Editing a nanobody against a mycobacterial ABM domain-containing protein

Target, an ABM domain-containing protein from Mycobacteriaceae: MTVTVILELRFKPDEVAAGRELMGRALQDTRAFDGNVRTDVLVDEDDEAHWLVYEIWETVEHDQAYRAFRAGEGKLTQLPPLLAAPPVKTRYVTSDI

Starting nanobody: EVQLVESGGGLVQPGGSLRLSCAASGFTLSRYDNSWVRQAPGKGLEWIGEIDRYGSTTYNPSLKSLVTISRDNSKNTLYLQMNSLRAEDTATYYCTASLGGPFFFDKSFGYWGQGTTVTVSS

In silico complex, binder last:
Amino acid sequence: MTVTVILELRFKPDEVAAGRELMGRALQDTRAFDGNVRTDVLVDEDDEAHWLVYEIWETVEHDQAYRAFRAGEGKLTQLPPLLAAPPVKTRYVTSDI
Amino acid sequence: EVQLVESGGGLVQPGGSLRLSCAASGFTLSRYDNSWVRQAPGKGLEWIGEIDRYGSTTYNPSLKSLVTISRDNSKNTLYLQMNSLRAEDTATYYCTASLGGPFFFDKSFGYWGQGTTVTVSS
């Protein structure tokens, strides 16, 4: 069963350009990762520093493997200094409505 | 006041086992993703694993067979069981609580304890 993950990012206002460059490279790895169905970046029209990274994974296990990668070898050490607030990750299941 | 307090560290012989505890106060631990992270002397932070707010556990693949993370919600406490300890497991061990999971872990994000030191030596 697929899962949807939404990662909310809030960049410092003067770091948005750096955030775009960093995340552009990082999400190439995300989109190529086993089990990634899609990954989109949604930018708040009223606040260019406020993003939602919308991800669909084939299974919870694929999402977990990807998260383990980001906690280890794939760690984005350059990202924390660009953020104004801690990231917030939320996992959803798809309803059959 | 929000606090995370690790305990259970100390000196242990190679091959031994140890259980670390992390007691949370001022907030509900299970409403966050909870991780164990360690830092060996002179090294960077190494993620051990997490139990997320949905109850799922994920481990560092290199440590998966040696560690178990659990959470007792009635005691607002996170645990790390470590087995078959080696000298390379000597480190300061931290517990964390955040909403970003292990994805972007950094000491500047979430709540972190002060750490408990484990020394594996004969």

The site spans the target's strand at Lys89 and Arg91, helical Gln64, Ala68 and Ala71, and a largely nonpolar stretch from Pro80 to Pro87. The binder starts with CDR2 at the strand and Gln64, framework Trp47 against the two alanines, and CDR3 along the nonpolar stretch.

Numbering is sequential along each chain, and residues are the binder's unless marked as the target's. The reference is the best design so far. All structures and outcomes here are computed, not measured.

Tyrosine in place of Arg53, in CDR2, is likely a large setback for predicted binding. The arginine hydrogen-bonds to the backbone of target Lys89, which a rigid ring may be unable to reach. The variant cannot be placed reliably on the target, so its contacts are unknown.

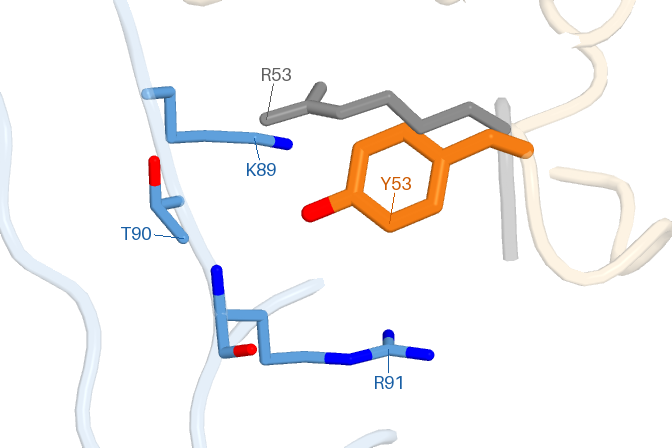
Tyrosine in place of Arg53, overlaid on the reference pose near target Lys89, Thr90 and Arg91, with the old side chain gray, the new one orange and target residues blue. These views use one predicted model apiece and draw its polar contacts as dashes; the text follows the consensus of the predictions, so the two can differ.

For tryptophan in place of Leu99, glycine in place of Pro102 and isoleucine in place of Phe109, all in CDR3, predicted binding is much lower. Trp99 keeps the backbone bond to target Lys89 and meets target Val88, but Gly102 only grazes target Ala71, where proline rested. Ile109 gives up target Leu83, Ala85 and Pro86, and Gly100 loses its backbone bond to target Pro87. Thinner cover of the nonpolar stretch may be the cost, though no edit is isolated.

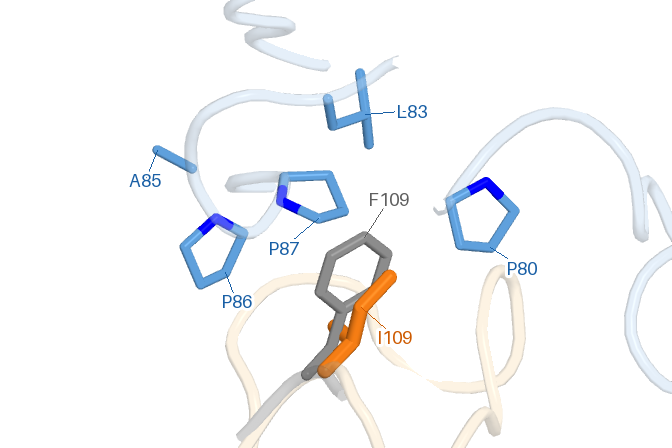
Isoleucine in place of Phe109, with target Pro80, Leu83, Ala85, Pro86 and Pro87.

If the binder takes asparagine in place of Asp33 in CDR1 and methionine in place of Phe103 in CDR3, it is expected to bind about as strongly. Position 33 loses a faint contact with target Lys89, while 103 trades a brush with target Leu7 for packing against target Arg70. Neither original side chain appears to contribute much here, and the reference stands.

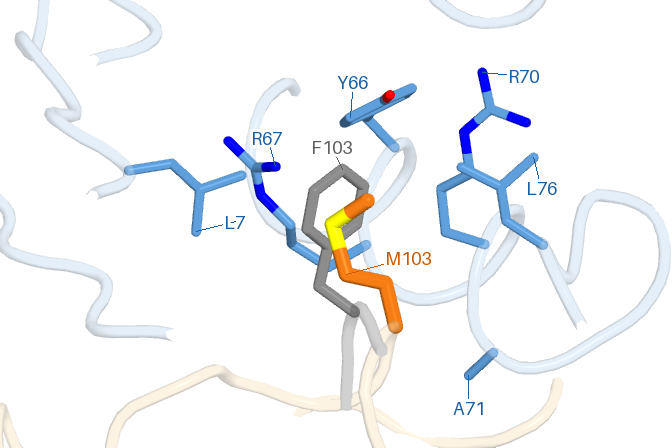
Methionine in place of Phe103, near target Leu7 and Arg70.

On this prediction, aspartate in place of Arg53 would make binding much weaker. Again no reliable pose emerges. Since both an aromatic and an acid fail, arginine's reach, charge or hydrogen bond to target Lys89 probably matters.

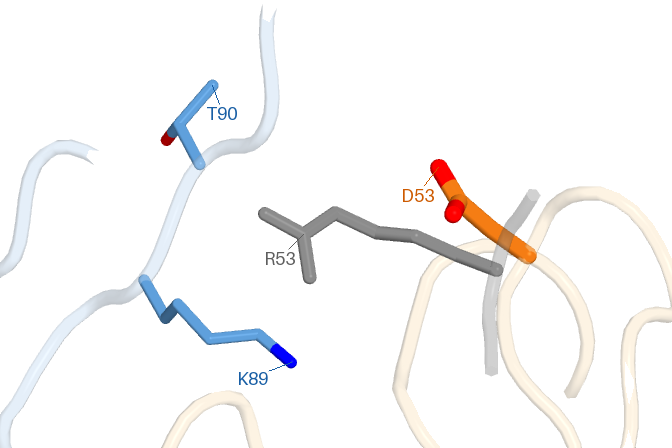
Aspartate in place of Arg53, overlaid on the reference pose near target Lys89 and Thr90.

The variant with tryptophan in place of Asp52 and leucine in place of Phe103 is predicted to be a much weaker binder. Leu103 lies against target Arg70. In CDR2, Trp52 replaces a salt bridge to target Arg91 with simple packing, and Tyr54 loses its hold on that arginine. The bulky indole may be disturbing its neighbors.

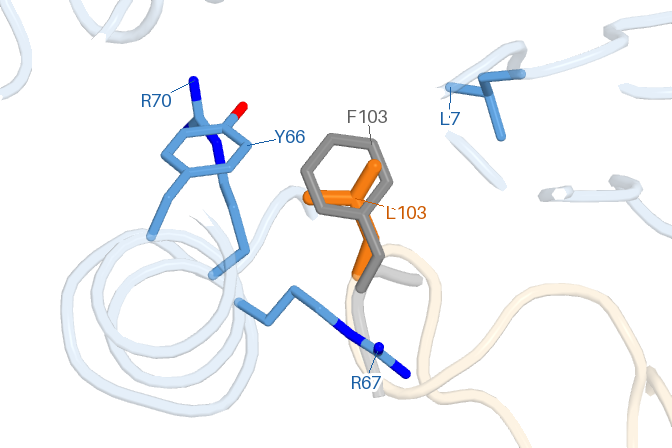
Leucine in place of Phe103, with target Leu7, Tyr66, Arg67 and Arg70.

With phenylalanine in place of Tyr54 and alanine in place of Leu99, the modelled association seems to deteriorate sharply. Ala99 retains the backbone bond to target Lys89. Phe54, lacking the hydroxyl, loses the hydrogen bond to the backbone of target Arg91 and most of its packing there. That is the likelier cause, although the edits are not separated.

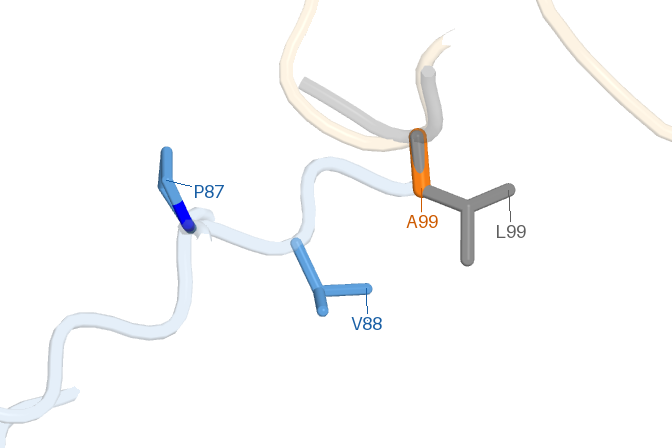
Alanine in place of Leu99, with target Pro87 and Val88.

Glutamine in place of Thr58, in CDR2, is likely a setback for predicted binding. Threonine sits against target Gln64 and Ala68, whereas glutamine keeps only the former. A short, branched side chain seems to fit this helix face better.

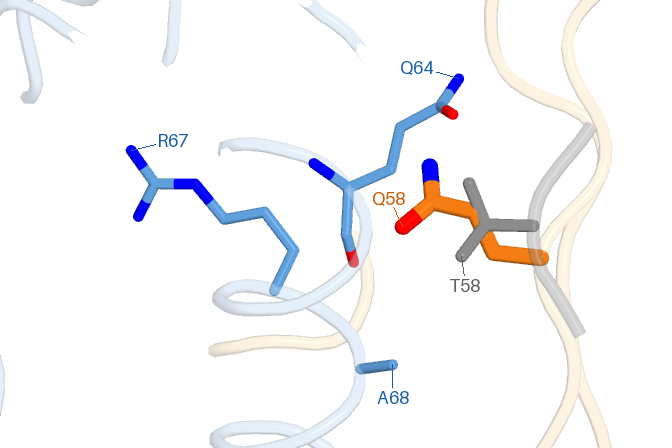
Glutamine in place of Thr58, with target Gln64, Arg67 and Ala68.

For serine in place of Asp52, phenylalanine in place of Tyr59 and tyrosine in place of Phe103, computed binding is lower. Ser52 forfeits the salt bridge to target Arg91, and position 59 in CDR2 stays at the fringe of target Ala68. Tyr103 gains packing with target Leu7 and Leu76, apparently too little to offset the lost charge pair.

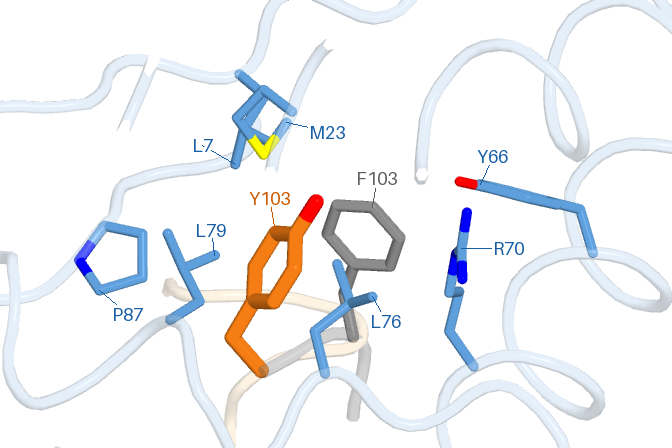
Tyrosine in place of Phe103, near target Leu7, Arg70 and Leu76.

If the binder takes proline in place of Lys107, it is expected to bind about as strongly. Neither residue at this CDR3 position engages the target steadily, which may explain the tolerance. New contacts from Pro102 to target Arg67 and Phe104 to target Leu9 bring no clear gain, and the edit is dropped.

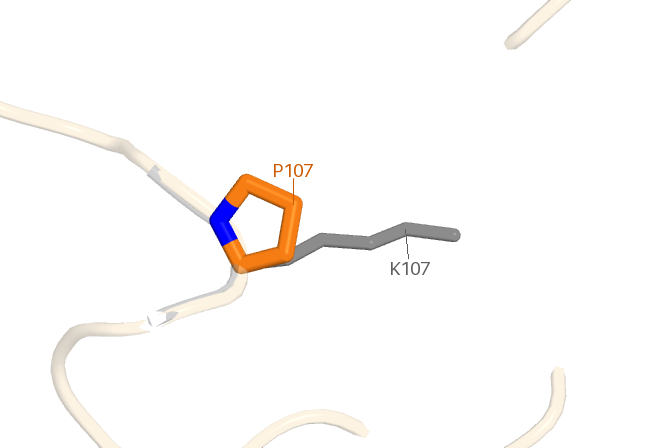
Proline in place of Lys107, with no target residue near enough to draw.

On this prediction, leucine in place of Tyr59, aspartate in place of Pro102 and glutamate in place of Phe103 would make binding weaker. Leu59 remains peripheral, and Asp102 loses proline's contact with target Ala71. Glu103 meets target Arg70 and forms a salt bridge with target Lys89, while Asp52 gains one with target Arg67. These pairs may not repay the cost of stripping water from the new acids.

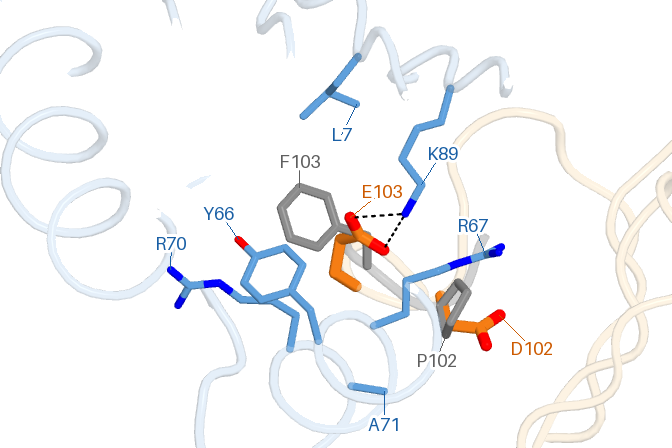
Glutamate in place of Phe103 and aspartate in place of Pro102, near target Arg70, Ala71 and Lys89.

The variant with threonine in place of Ser56, tyrosine in place of Leu99 and tryptophan in place of Phe103 is predicted to be about as effective as the reference. In CDR2, Thr56 turns glancing contacts into packing with target Gln64 and a hydrogen bond to target Arg91. Tyr99 adds target Val88, and Trp103 settles against target Leu7 and Arg70. The contacts do not explain the lack of gain, and the starting design remains the reference.

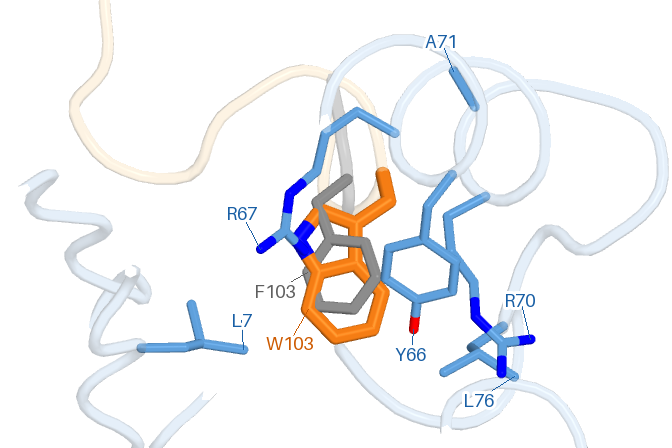
Tryptophan in place of Phe103, near target Leu7 and Arg70.

With aspartate in place of Ser56, the modelled association seems to improve. Where serine only skims target Arg91, aspartate forms a salt bridge, and Thr57 and Thr58 gain hydrogen bonds to target Gln64. Those bonds also appear in the Thr56 variant, so the charge pair is the likelier source of the gain. This variant becomes the reference.

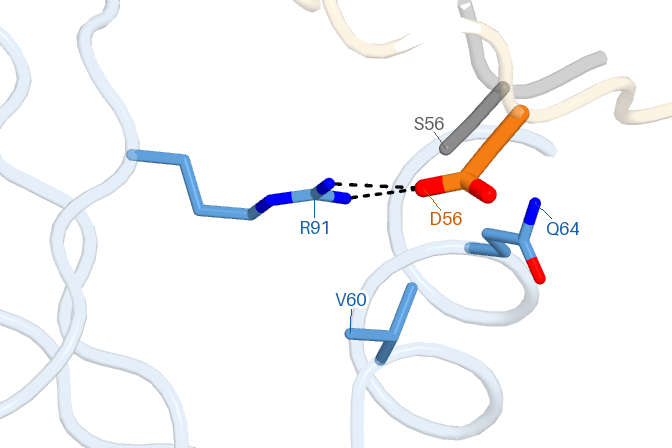
Aspartate in place of Ser56, with target Val60, Gln64 and Arg91.

Combining phenylalanine in place of Gly100, glycine in place of Pro102 and leucine in place of Phe105 is likely an improvement in predicted binding. In this reference Gly100 has only faint contacts and Pro102 no lasting ones. Phe100 lays its ring against target Pro86 and Pro87, and Phe104 gains target Pro80 and Leu83. In exchange, position 105 largely releases target Ala71 and Lys75, and Phe109 leaves target Leu83 and Pro87. Aromatic rings suit proline surfaces, and glycine may let CDR3 adjust, but the credit cannot be divided. All three edits join Asp56 in the reference.

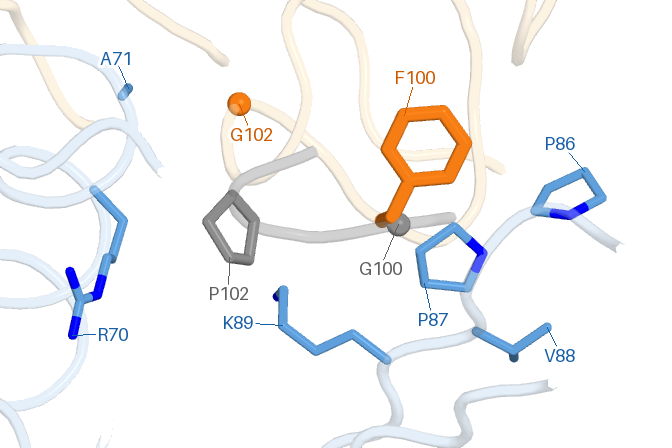
Phenylalanine in place of Gly100 and glycine in place of Pro102, near target Arg70, Ala71, Pro86 and Pro87.

For glutamine in place of Asp33, alanine in place of Phe103 and isoleucine in place of Phe104, predicted binding is much lower. By now Phe103 nestles among target Leu7, Arg70, Leu76, Leu79 and Pro87, a mostly nonpolar pocket that alanine cannot fill. Ile104 loses target Leu79 and Leu83, while Gln33 gains a hydrogen bond to target Lys89. The lost packing probably outweighs that bond.

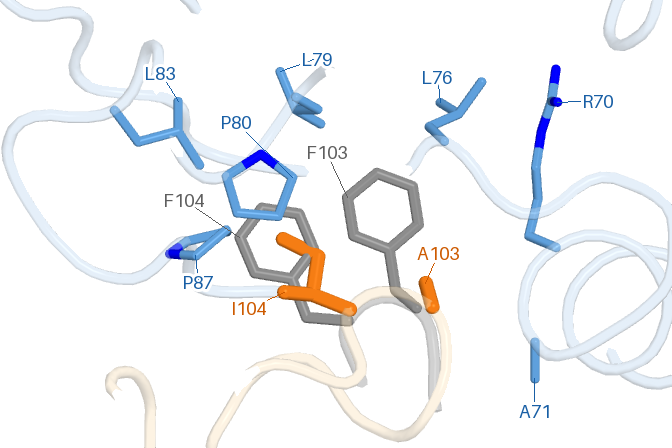
Isoleucine in place of Phe104 and alanine in place of Phe103, near target Arg70, Leu76, Leu79, Pro80 and Pro87.

If the binder takes valine in place of Phe104 and threonine in place of Ser108, both in CDR3, it is expected to bind more strongly. Val104 keeps target Pro80 and Pro87 but sheds target Leu79 and Leu83. Position 108 stays off the interface, and Thr58 regains target Ala68. These contacts do not clearly explain the gain. Since valine touches what isoleucine did, the previous loss more plausibly comes from Ala103. Both edits are carried forward.

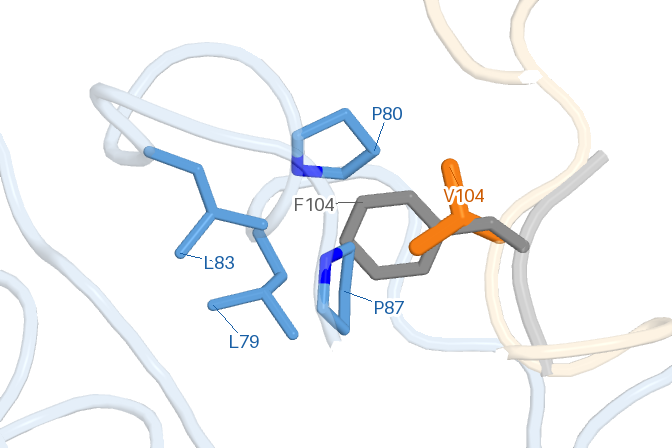
Valine in place of Phe104, with target Leu79, Pro80, Leu83 and Pro87.

On this prediction, serine in place of Tyr54, phenylalanine in place of Gly102 and tyrosine in place of Phe109 would make binding much weaker. Ser54 loses the hydrogen bond and packing at target Arg91, and Tyr109 keeps target Pro86 but not target Pro80 or Ala85. Phe102 reaches target Arg67 and Ala71, while Phe103 slips off target Pro87. The loss at 54 echoes the Phe54 variant, though any of the edits may contribute.

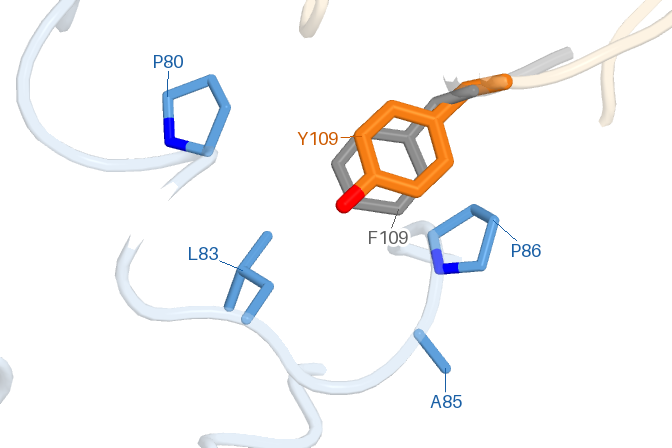
Tyrosine in place of Phe109, with target Pro80, Leu83, Ala85 and Pro86.

The best design carries Asp56, Phe100, Gly102, Val104, Leu105 and Thr108. It is predicted to bind far better than the start, with a confidently modelled interface.

Final sequence: EVQLVESGGGLVQPGGSLRLSCAASGFTLSRYDNSWVRQAPGKGLEWIGEIDRYGDTTYNPSLKSLVTISRDNSKNTLYLQMNSLRAEDTATYYCTASLFGGFVLDKTFGYWGQGTTVTVSS

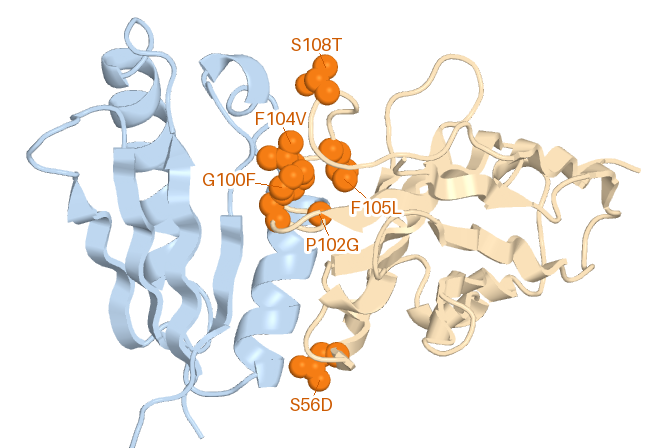
The final complex, with the target pale blue, the binder pale orange and side chains that differ from the start as orange spheres.

The predictions favor a polar CDR2: arginine at 53 and tyrosine at 54 bonding to the backbone of target Lys89 and Arg91, and an acid at 56 pairing with target Arg91. On the helix, they favor a compact threonine at 58 against target Gln64 and Ala68, alongside the unedited Trp47.

In CDR3 they favor a backbone bond from 99 to target Lys89 and nonpolar packing beyond it: phenylalanine at 103 in the pocket by target Leu7, phenylalanines at 100 and 109 over the target's prolines, and at 104 a side chain that need be no larger than valine. They disfavor replacing Arg53 or lengthening Thr58 to glutamine. Judging from combined edits, they also disfavor losing Tyr54 or Phe109, replacing Asp52 while it is the acid paired with target Arg91, cutting 103 down to alanine, and placing acids at 102 and 103.